Editing a nanobody against ferrous iron transport protein A

The surface this nanobody covers on ferrous iron transport protein A, from Clostridia, is made of the target's extended N-terminal segment and the strands and helical turns beside it. It mixes hydrophobic side chains with exposed backbone and a few charges. Every structure and outcome here comes from computation, and no affinity has been measured.

The target sequence, which may be one domain of the protein, is: MTDTILPLSQLPNGAAGTIKYLTAQGQVRRHLLDLGLVAGSRIESIRRSPAGDPTAFNIRGAIIALRNEDADQIFITIDKTMEGKNECHR

The starting nanobody, a VHH of 125 residues, is: QVQLQESGGGLVQAGGSLRLSCAASGRTSGIDQLGWFRKAPGKEREFVAAINLNDGETYYADSVKGRFAFSRDNAKNTVYLQMNSLKPEDTAVYYCVAIEDDDDDYSGKEPDVYWGQGTQVTVSS

Folding the sequences together gives this model.
Amino acid sequence: MTDTILPLSQLPNGAAGTIKYLTAQGQVRRHLLDLGLVAGSRIESIRRSPAGDPTAFNIRGAIIALRNEDADQIFITIDKTMEGKNECHR
Amino acid sequence: QVQLQESGGGLVQAGGSLRLSCAASGRTSGIDQLGWFRKAPGKEREFVAAINLNDGETYYADSVKGRFAFSRDNAKNTVYLQMNSLKPEDTAVYYCVAIEDDDDDYSGKEPDVYWGQGTQVTVSS
């Protein structure tokens, strides 16, 4: 079973996801990887700037800002809850 | 290997409708997801929509929500994007994308991503 893979630009404010794949290549790809945007890493959308771009993200505890053009080159699965965070299992 | 055939693009007046088709062929049994991106001149490539072929869940960019809708053939290798209430800002080359995600391990193996050649949609004012 496979979760839907979406560009990071589609991660709603306050939501989290897991990085699956980058379509960026060459130097752009290297730069994004250097920011910690590697497969398997969890990323959380914090807040869009007042101008609507860039958006601040939390990746492994670091806050980074990405413009939509970069975020569209990063593919994620969005963390899903069946009805939000209502599970209380230990 | 997967090949994607896009069709349905064209010229339409603002407020009009078009239906894009994306048909996948070749080794298609592993395709988990189909979707659409678009690229307008002078702008970055933009996500439009995606559908998960395993559960039918759909996702849309905010700029197209309520105006664009997926449907699919029961053959499940063809999806359609119904584009209604089209605006000049929807003008772009629309690319179909297929994703095959091998989930037999988690060791950082990236999914296979296939792109179509694109179909032009032009919305005149």

Residues are numbered sequentially along each chain, without an antibody numbering scheme. At the start, the binder's D32 and Q33 in CDR1 and N52 and Y59 in CDR2 line the target's segment from T2 to L6. In CDR3, I99 and P111 meet target I5, D101 pairs with target K20, and E110, P111 and V113 gather around target Y21. From the framework, F37 meets target F75, while F47 covers target L6, P7 and Q10. Each mutant is built on the working design, meaning the best so far, and compared with it. All edits are in the binder.

With the edit N54I, the complex is predicted to hold together about as before. This CDR2 asparagine only grazes target T2, and the isoleucine does the same. A hydrophobic side chain pays off when it can be buried, and this edge position seems to offer little burial. The working design keeps N54.

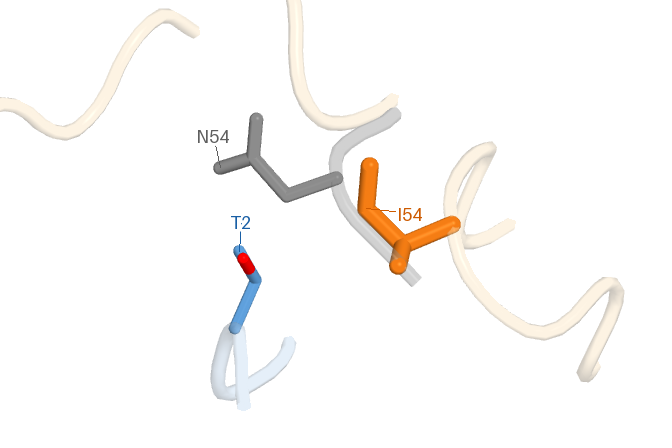
The N54I edit beside target T2, with the old side chain in gray, the new one in orange and target residues in blue. Only one of the repeated predictions is pictured each time, with dashes for its possible hydrogen bonds; the text follows the consensus of the predictions, so the two can differ.

The I99A mutant, set against the working design, is a weaker predicted binder. In CDR3, I99 rests against target I5, whereas alanine makes no lasting contact with the target. The binder's D101 loses its own contact with I5 too, so the isoleucine probably both supplies hydrophobic surface and steadies its part of the loop. I99 stays.

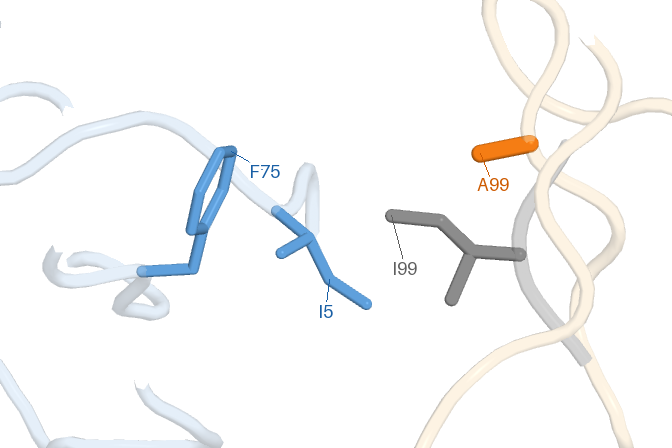
The I99A edit with target I5 and F75.

The D103V mutant is no different from the working design in predicted binding. Aspartate and valine at this CDR3 position both just brush target M1 and T2. Neither the charge nor its hydrophobic replacement appears to matter much at the tip of the target's chain, and the edit is left behind.

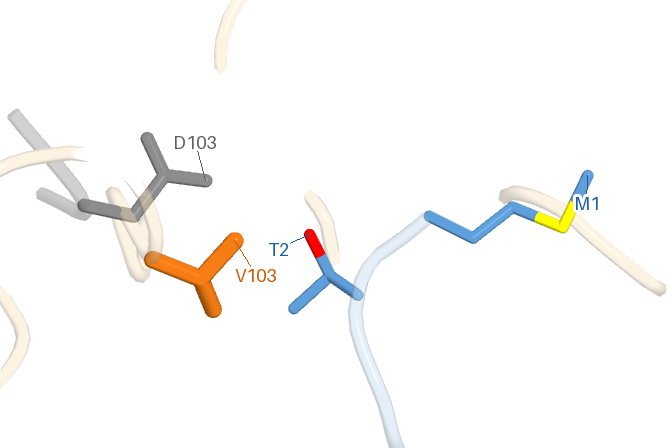
The D103V edit with target M1 and T2.

Once Y59P+D101P is introduced, the binder is predicted to become far weaker. Y59 had lain across target T4 and L6, while D101 had met target T2 and I5 and formed a salt bridge with K20. The mutant cannot be placed reliably on the target. Proline removes those side chains and restricts the backbone, so either edit could be responsible. Neither is kept.

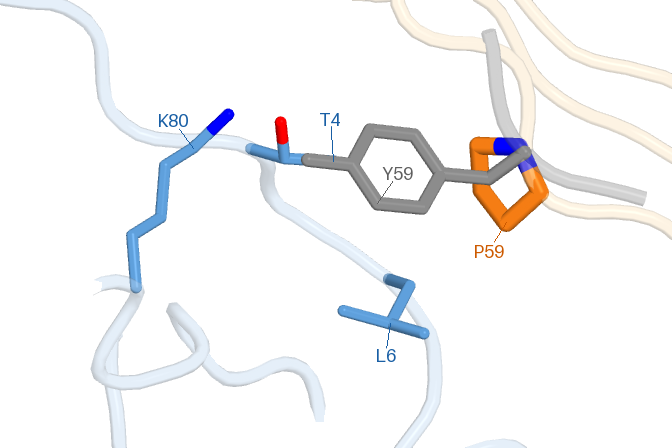
The Y59P edit with target T4, L6 and K80.

The short version for N54R: likely no change in binding. The light contact moves from target T2 to M1, but the long, positively charged arginine finds no firm partner. The starting sequence remains the working design.

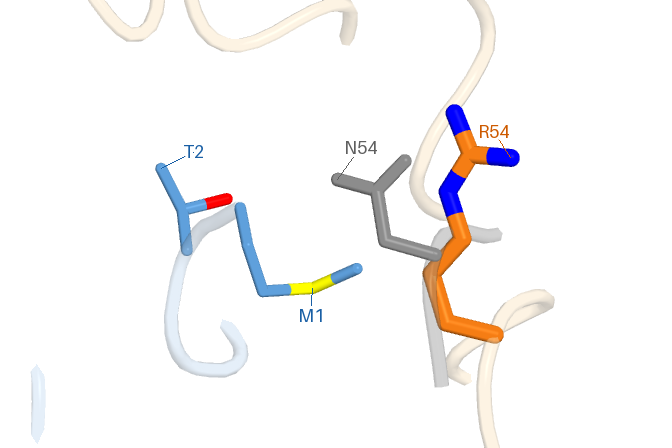
The N54R edit with target M1 and T2.

Owing to Q33W+A50H, the modelled complex weakens sharply. Q33 had fitted against target T4 and I5 and hydrogen-bonded to the I5 backbone, and A50 in CDR2 had sat at the fringe of target L6. No dependable binding mode emerges for the mutant. Two added rings may crowd the target's N-terminal segment, although their effects cannot be separated here. Both edits are dropped.

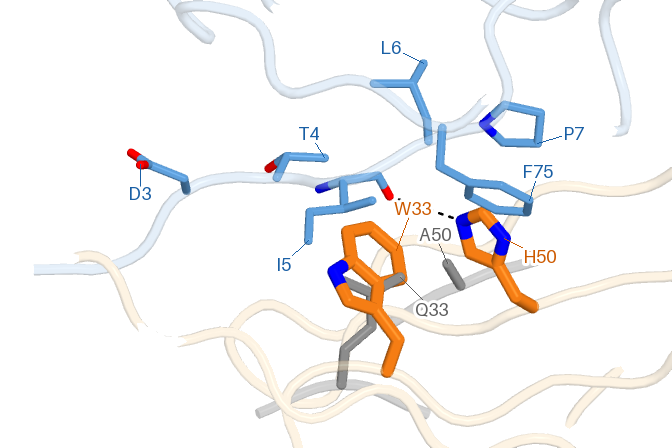
The Q33W+A50H edits with target D3, T4, I5, L6, P7 and F75.

The Q33N+D101Y mutant, compared with the working design, is a stronger predicted binder. Asparagine keeps the amide of glutamine on a shorter arm, and it hydrogen-bonds to the backbone of target D3 as well as I5 while staying against T4. Y101 exchanges the salt bridge to target K20 for a hydrogen bond and packing against that lysine, keeping contact with I5 but leaving T2. In the framework, R45 and F47 gain backbone hydrogen bonds with target Q73 and D72 respectively, and F47 also settles against D72. N52 loses its bond to the target's T2 backbone. The changes suggest that the whole binder seats a little differently, and neither edit can take the credit alone. Both enter the working design.

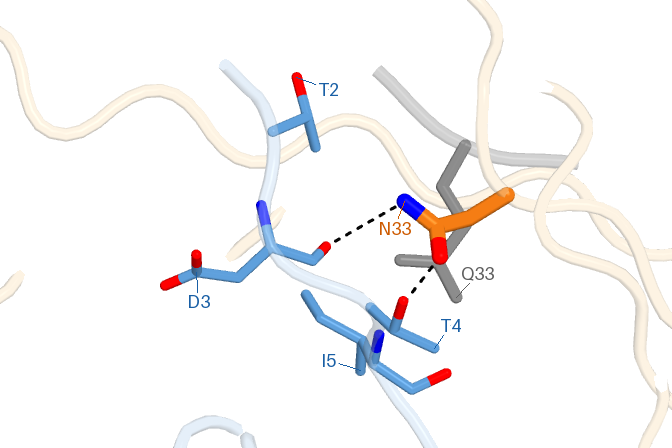
The Q33N edit with target T2, D3, T4 and I5.

The Y59V+P111Q mutant is a much weaker binder than the new working design in the prediction. Y59 had covered target T4 and L6, and P111 now sat against target K20 and Y21. With both replaced, the binder's position becomes uncertain. Valine offers less surface than tyrosine, and glutamine lacks the rigid ring that lets proline stack on an aromatic residue, so there are plausible losses at both sites. The pair is discarded.

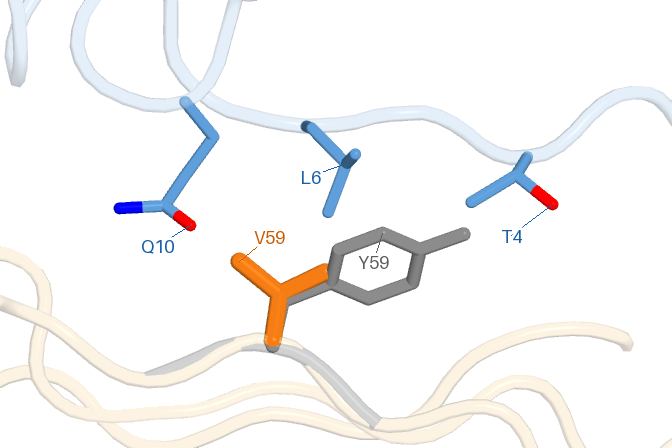
The Y59V edit, shown in overlay, with target T4, L6 and Q10.

Once N52H+I99Q is introduced, expected binding becomes far weaker. N52 had hydrogen-bonded to target T4, and I99 had nestled against target I5 and F75. The mutant has no trustworthy docked structure. A histidine ring may not reproduce the geometry of the small amide, and glutamine brings a polar group to a hydrophobic patch, but the blame cannot be divided. The working design is unchanged.

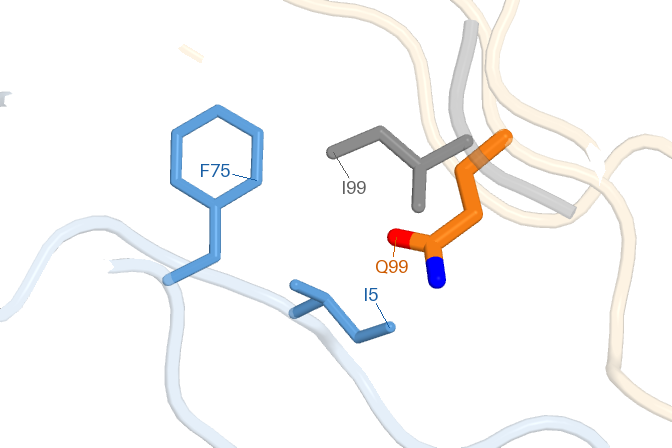
The I99Q edit, shown in overlay, with target I5 and F75.

The short version for I99E: likely much worse binding. The contacts of I99 with target I5 and F75 give way to a complex that cannot be modelled with confidence. Burying a carboxylate against these side chains would cost it its water with no partner in return. Together with the alanine result, this suggests that the position needs both bulk and hydrophobicity. I99 is retained.

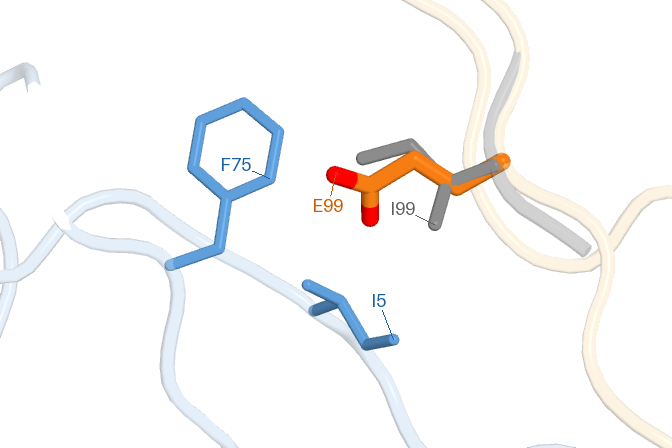
The I99E edit, shown in overlay, with target I5 and F75.

With N33S, the predicted complex weakens greatly. N33 had bonded to the backbone of target D3 and I5, and the serine mutant finds no settled placement. Serine is polar too, but its short hydroxyl side chain probably cannot span the backbone groups that an amide reaches. N33 stays.

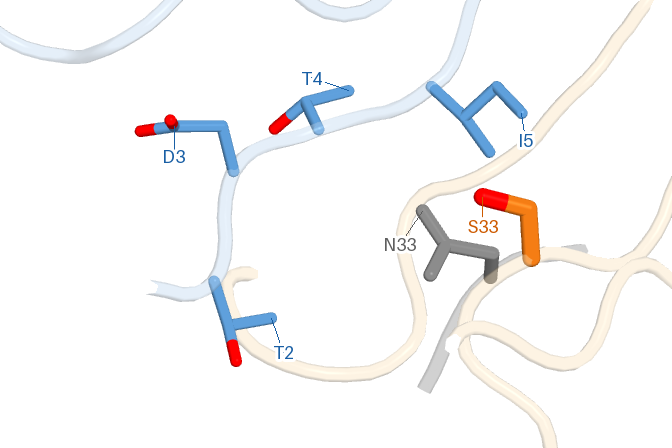
The N33S edit with target T2, D3, T4 and I5.

The N33D+Y59N mutant, set against the working design, is a far weaker predicted binder. It docks in another arrangement, where D33 forms a salt bridge with target R47 and N59 touches and hydrogen-bonds to target N13. These replace the bonds from N33 to the target's N-terminal backbone and the cover that Y59 gave T4 and L6. Attractive contacts in a displaced binder are no evidence of improvement, and neither edit is carried forward.

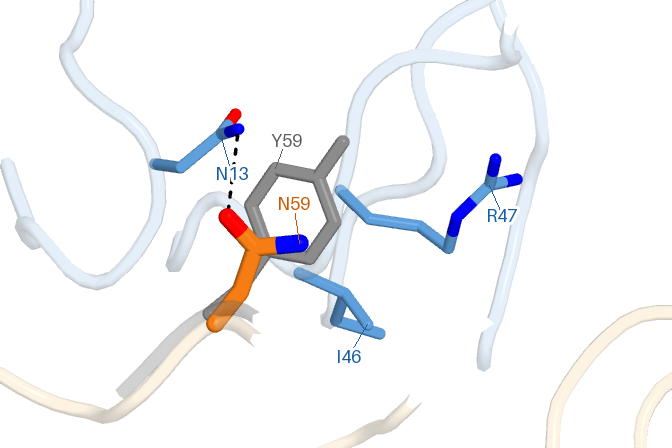
The Y59N edit, with the old binder overlaid, among target N13, I46 and R47.

The N54D mutant is predicted to be a stronger binder than the working design. N54 had been only skimming target M1, whereas aspartate sits against T2. Farther away, framework W115 gains contact with target F75. Isoleucine and arginine made no difference here in the starting sequence, so a short acidic side chain may suit this spot specifically, perhaps by accepting a hydrogen bond from the target's backbone. D54 joins the working design.

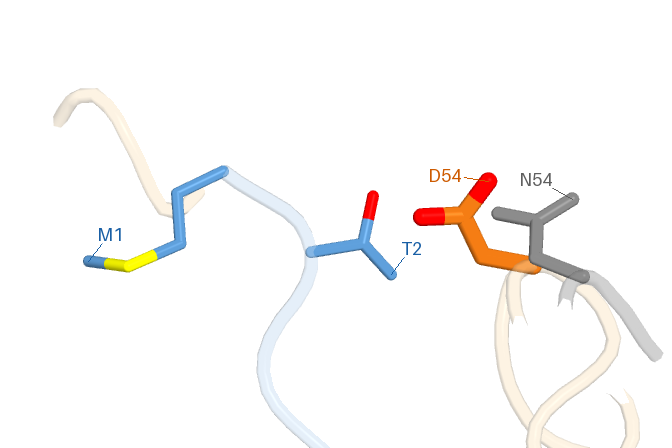
The N54D edit with target M1 and T2.

Once N33W is introduced, the binder is expected to become much weaker. The close fit of N33 against target T4 and I5, with its bonds to the D3 and I5 backbone, is replaced by no reliable arrangement at all. An indole is probably too large for this space and cannot bond as an amide does. Tryptophan is thus disfavored here even without A50H, and is rejected.

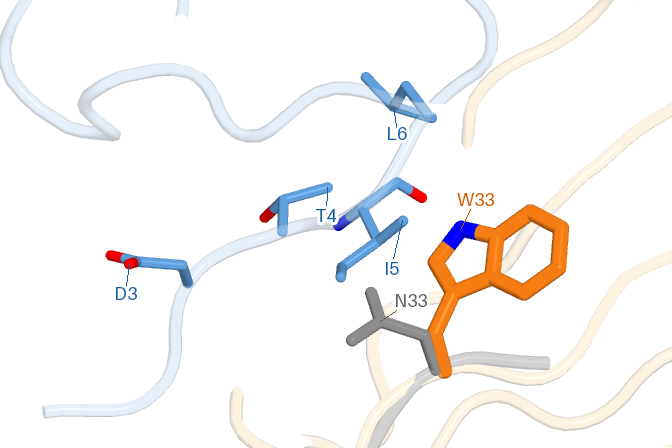
The N33W edit, shown in overlay, with target D3, T4, I5 and L6.

The short version for N52D: likely far worse binding. N52 had touched and hydrogen-bonded to target T4, and the mutant's placement is unresolved. Aspartate has nearly the same shape but cannot donate a side-chain hydrogen bond. It also adds negative charge near target D3 and the binder's own D54, and either effect could explain the loss. N52 remains.

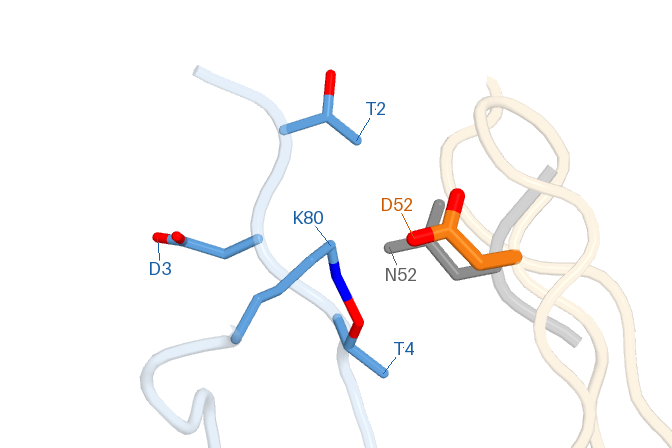
The N52D edit, shown in overlay, with target T2, D3, T4 and K80.

With D55S+Y101D, the modelled complex holds about as well as before. Neither aspartate nor serine at CDR2 position 55 keeps in contact with the target. At 101, aspartate restores the salt bridge to target K20 in place of the tyrosine's hydrogen bond and packing, and still meets I5. K20 seems to accept either partner. This hints that Q33N mattered more in the earlier pair, although the other sequence differences prevent a clean comparison. The working design keeps D55 and Y101.

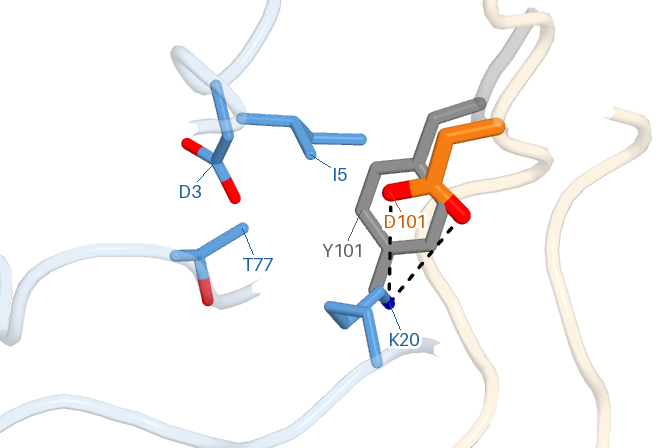
The Y101D edit with target D3, I5, K20 and T77.

The L34M mutant, compared with the working design, is a stronger predicted binder. Neither leucine nor methionine at this CDR1 position makes a sustained contact with the target, so the contacts do not explain the gain. The more flexible methionine might adjust the binder's own packing next to N33, but that is conjecture. M34 is carried forward.

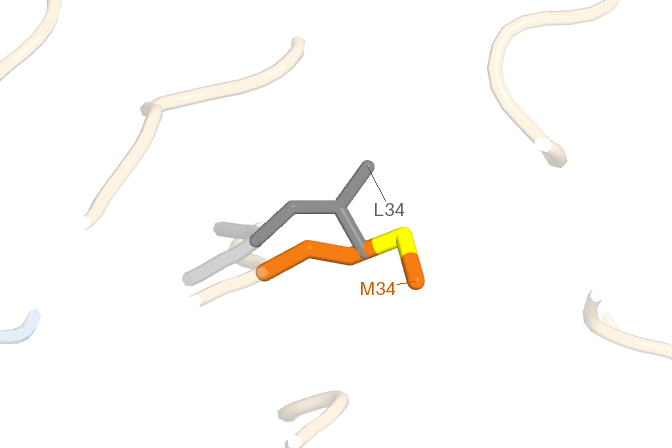
The L34M edit, with no target residue close enough to be drawn.

The D32Q mutant is a far weaker binder than the working design in the prediction. Locally it looks promising, since glutamine keeps the aspartate's contact with target T2 and adds a hydrogen bond to it, while P111 picks up target I5. However, N33 loses its bond to the target's D3 backbone and its packing against I5, and D54 loses a bond to the T2 backbone. The longer side chain appears to gain its own bond by disturbing more valuable ones. D32 stays.

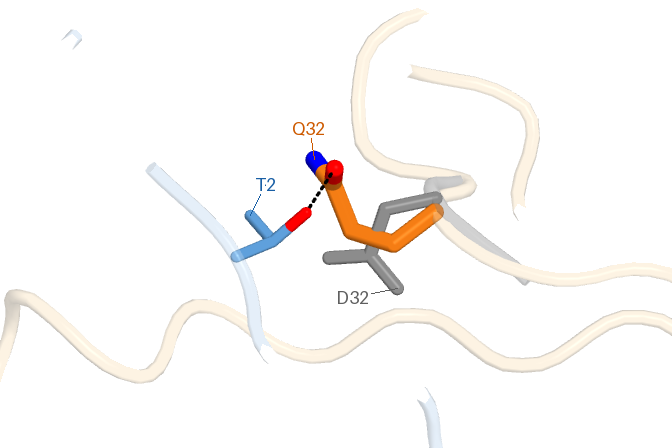
The D32Q edit with target T2.

Once N33D is introduced, predicted binding becomes far weaker. The binder again shifts to a different placement, with D33 lying against target R47 in a salt bridge and no longer bonding to the backbone of D3 and I5. This edit is therefore enough to displace the binder without Y59N. Aspartate matches asparagine in size, so the likely causes are the missing hydrogen-bond donor and a negative charge close to target D3. The edit is not kept.

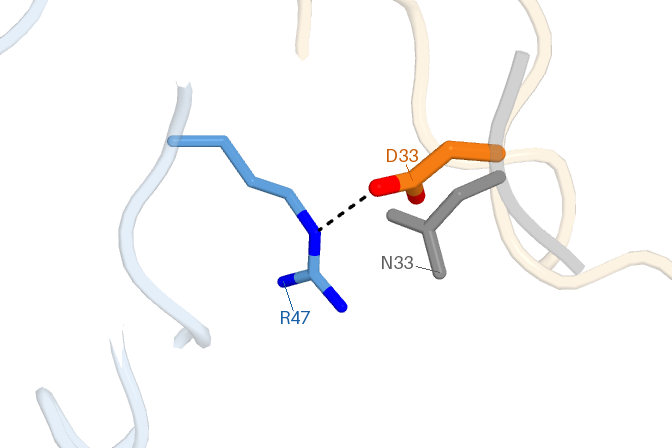
The N33D edit, with the old binder overlaid, beside target R47.

The best design overall carries Q33N+L34M+N54D+D101Y. It is predicted to bind far better than the starting nanobody, and its interface is modelled with confidence. Its sequence is: QVQLQESGGGLVQAGGSLRLSCAASGRTSGIDNMGWFRKAPGKEREFVAAINLDDGETYYADSVKGRFAFSRDNAKNTVYLQMNSLKPEDTAVYYCVAIEYDDDDYSGKEPDVYWGQGTQVTVSS

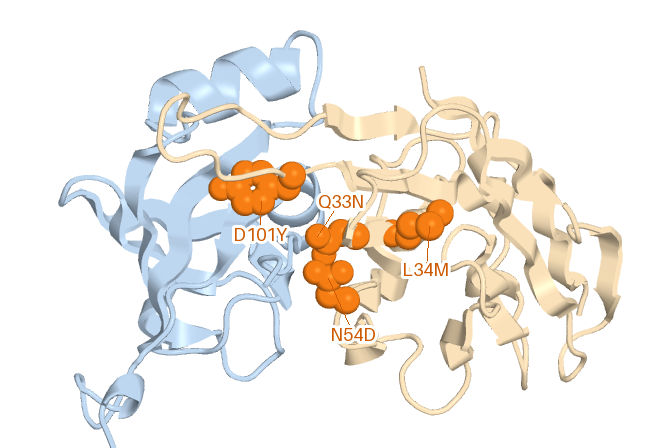
The whole final complex, with the target in pale blue, the binder in pale orange and the side chains that differ from the start as orange spheres.

The predictions favor, above all, a binder that fits the target's N-terminal segment with short polar side chains. Asparagine at binder position 33 bonds to the backbone of target D3 and I5, N52 bonds to target T4 and the T2 backbone, and D54 bonds to that backbone too. Aspartate is preferred to glutamine at 32, and methionine to leucine at 34, the latter for reasons the contacts leave open.

Beside this network, the predictions favor a bulky hydrophobic residue at binder position 99, where isoleucine meets target I5 and F75. Binder F37, V113 and W115 also gather around F75, and F47 covers target P7, Q10 and D72. Y59 over target T4 and L6, and P111 against target K20 and Y21, look worth preserving, though they were only changed in pairs. Position 101 appears to serve K20 with either tyrosine or aspartate, and 55 and 103 seem tolerant. The changes to avoid are serine, tryptophan or aspartate at 33, aspartate at 52, a small or charged residue at 99, and any edit that gains a local contact by loosening the binder's hold on the target's N-terminal backbone.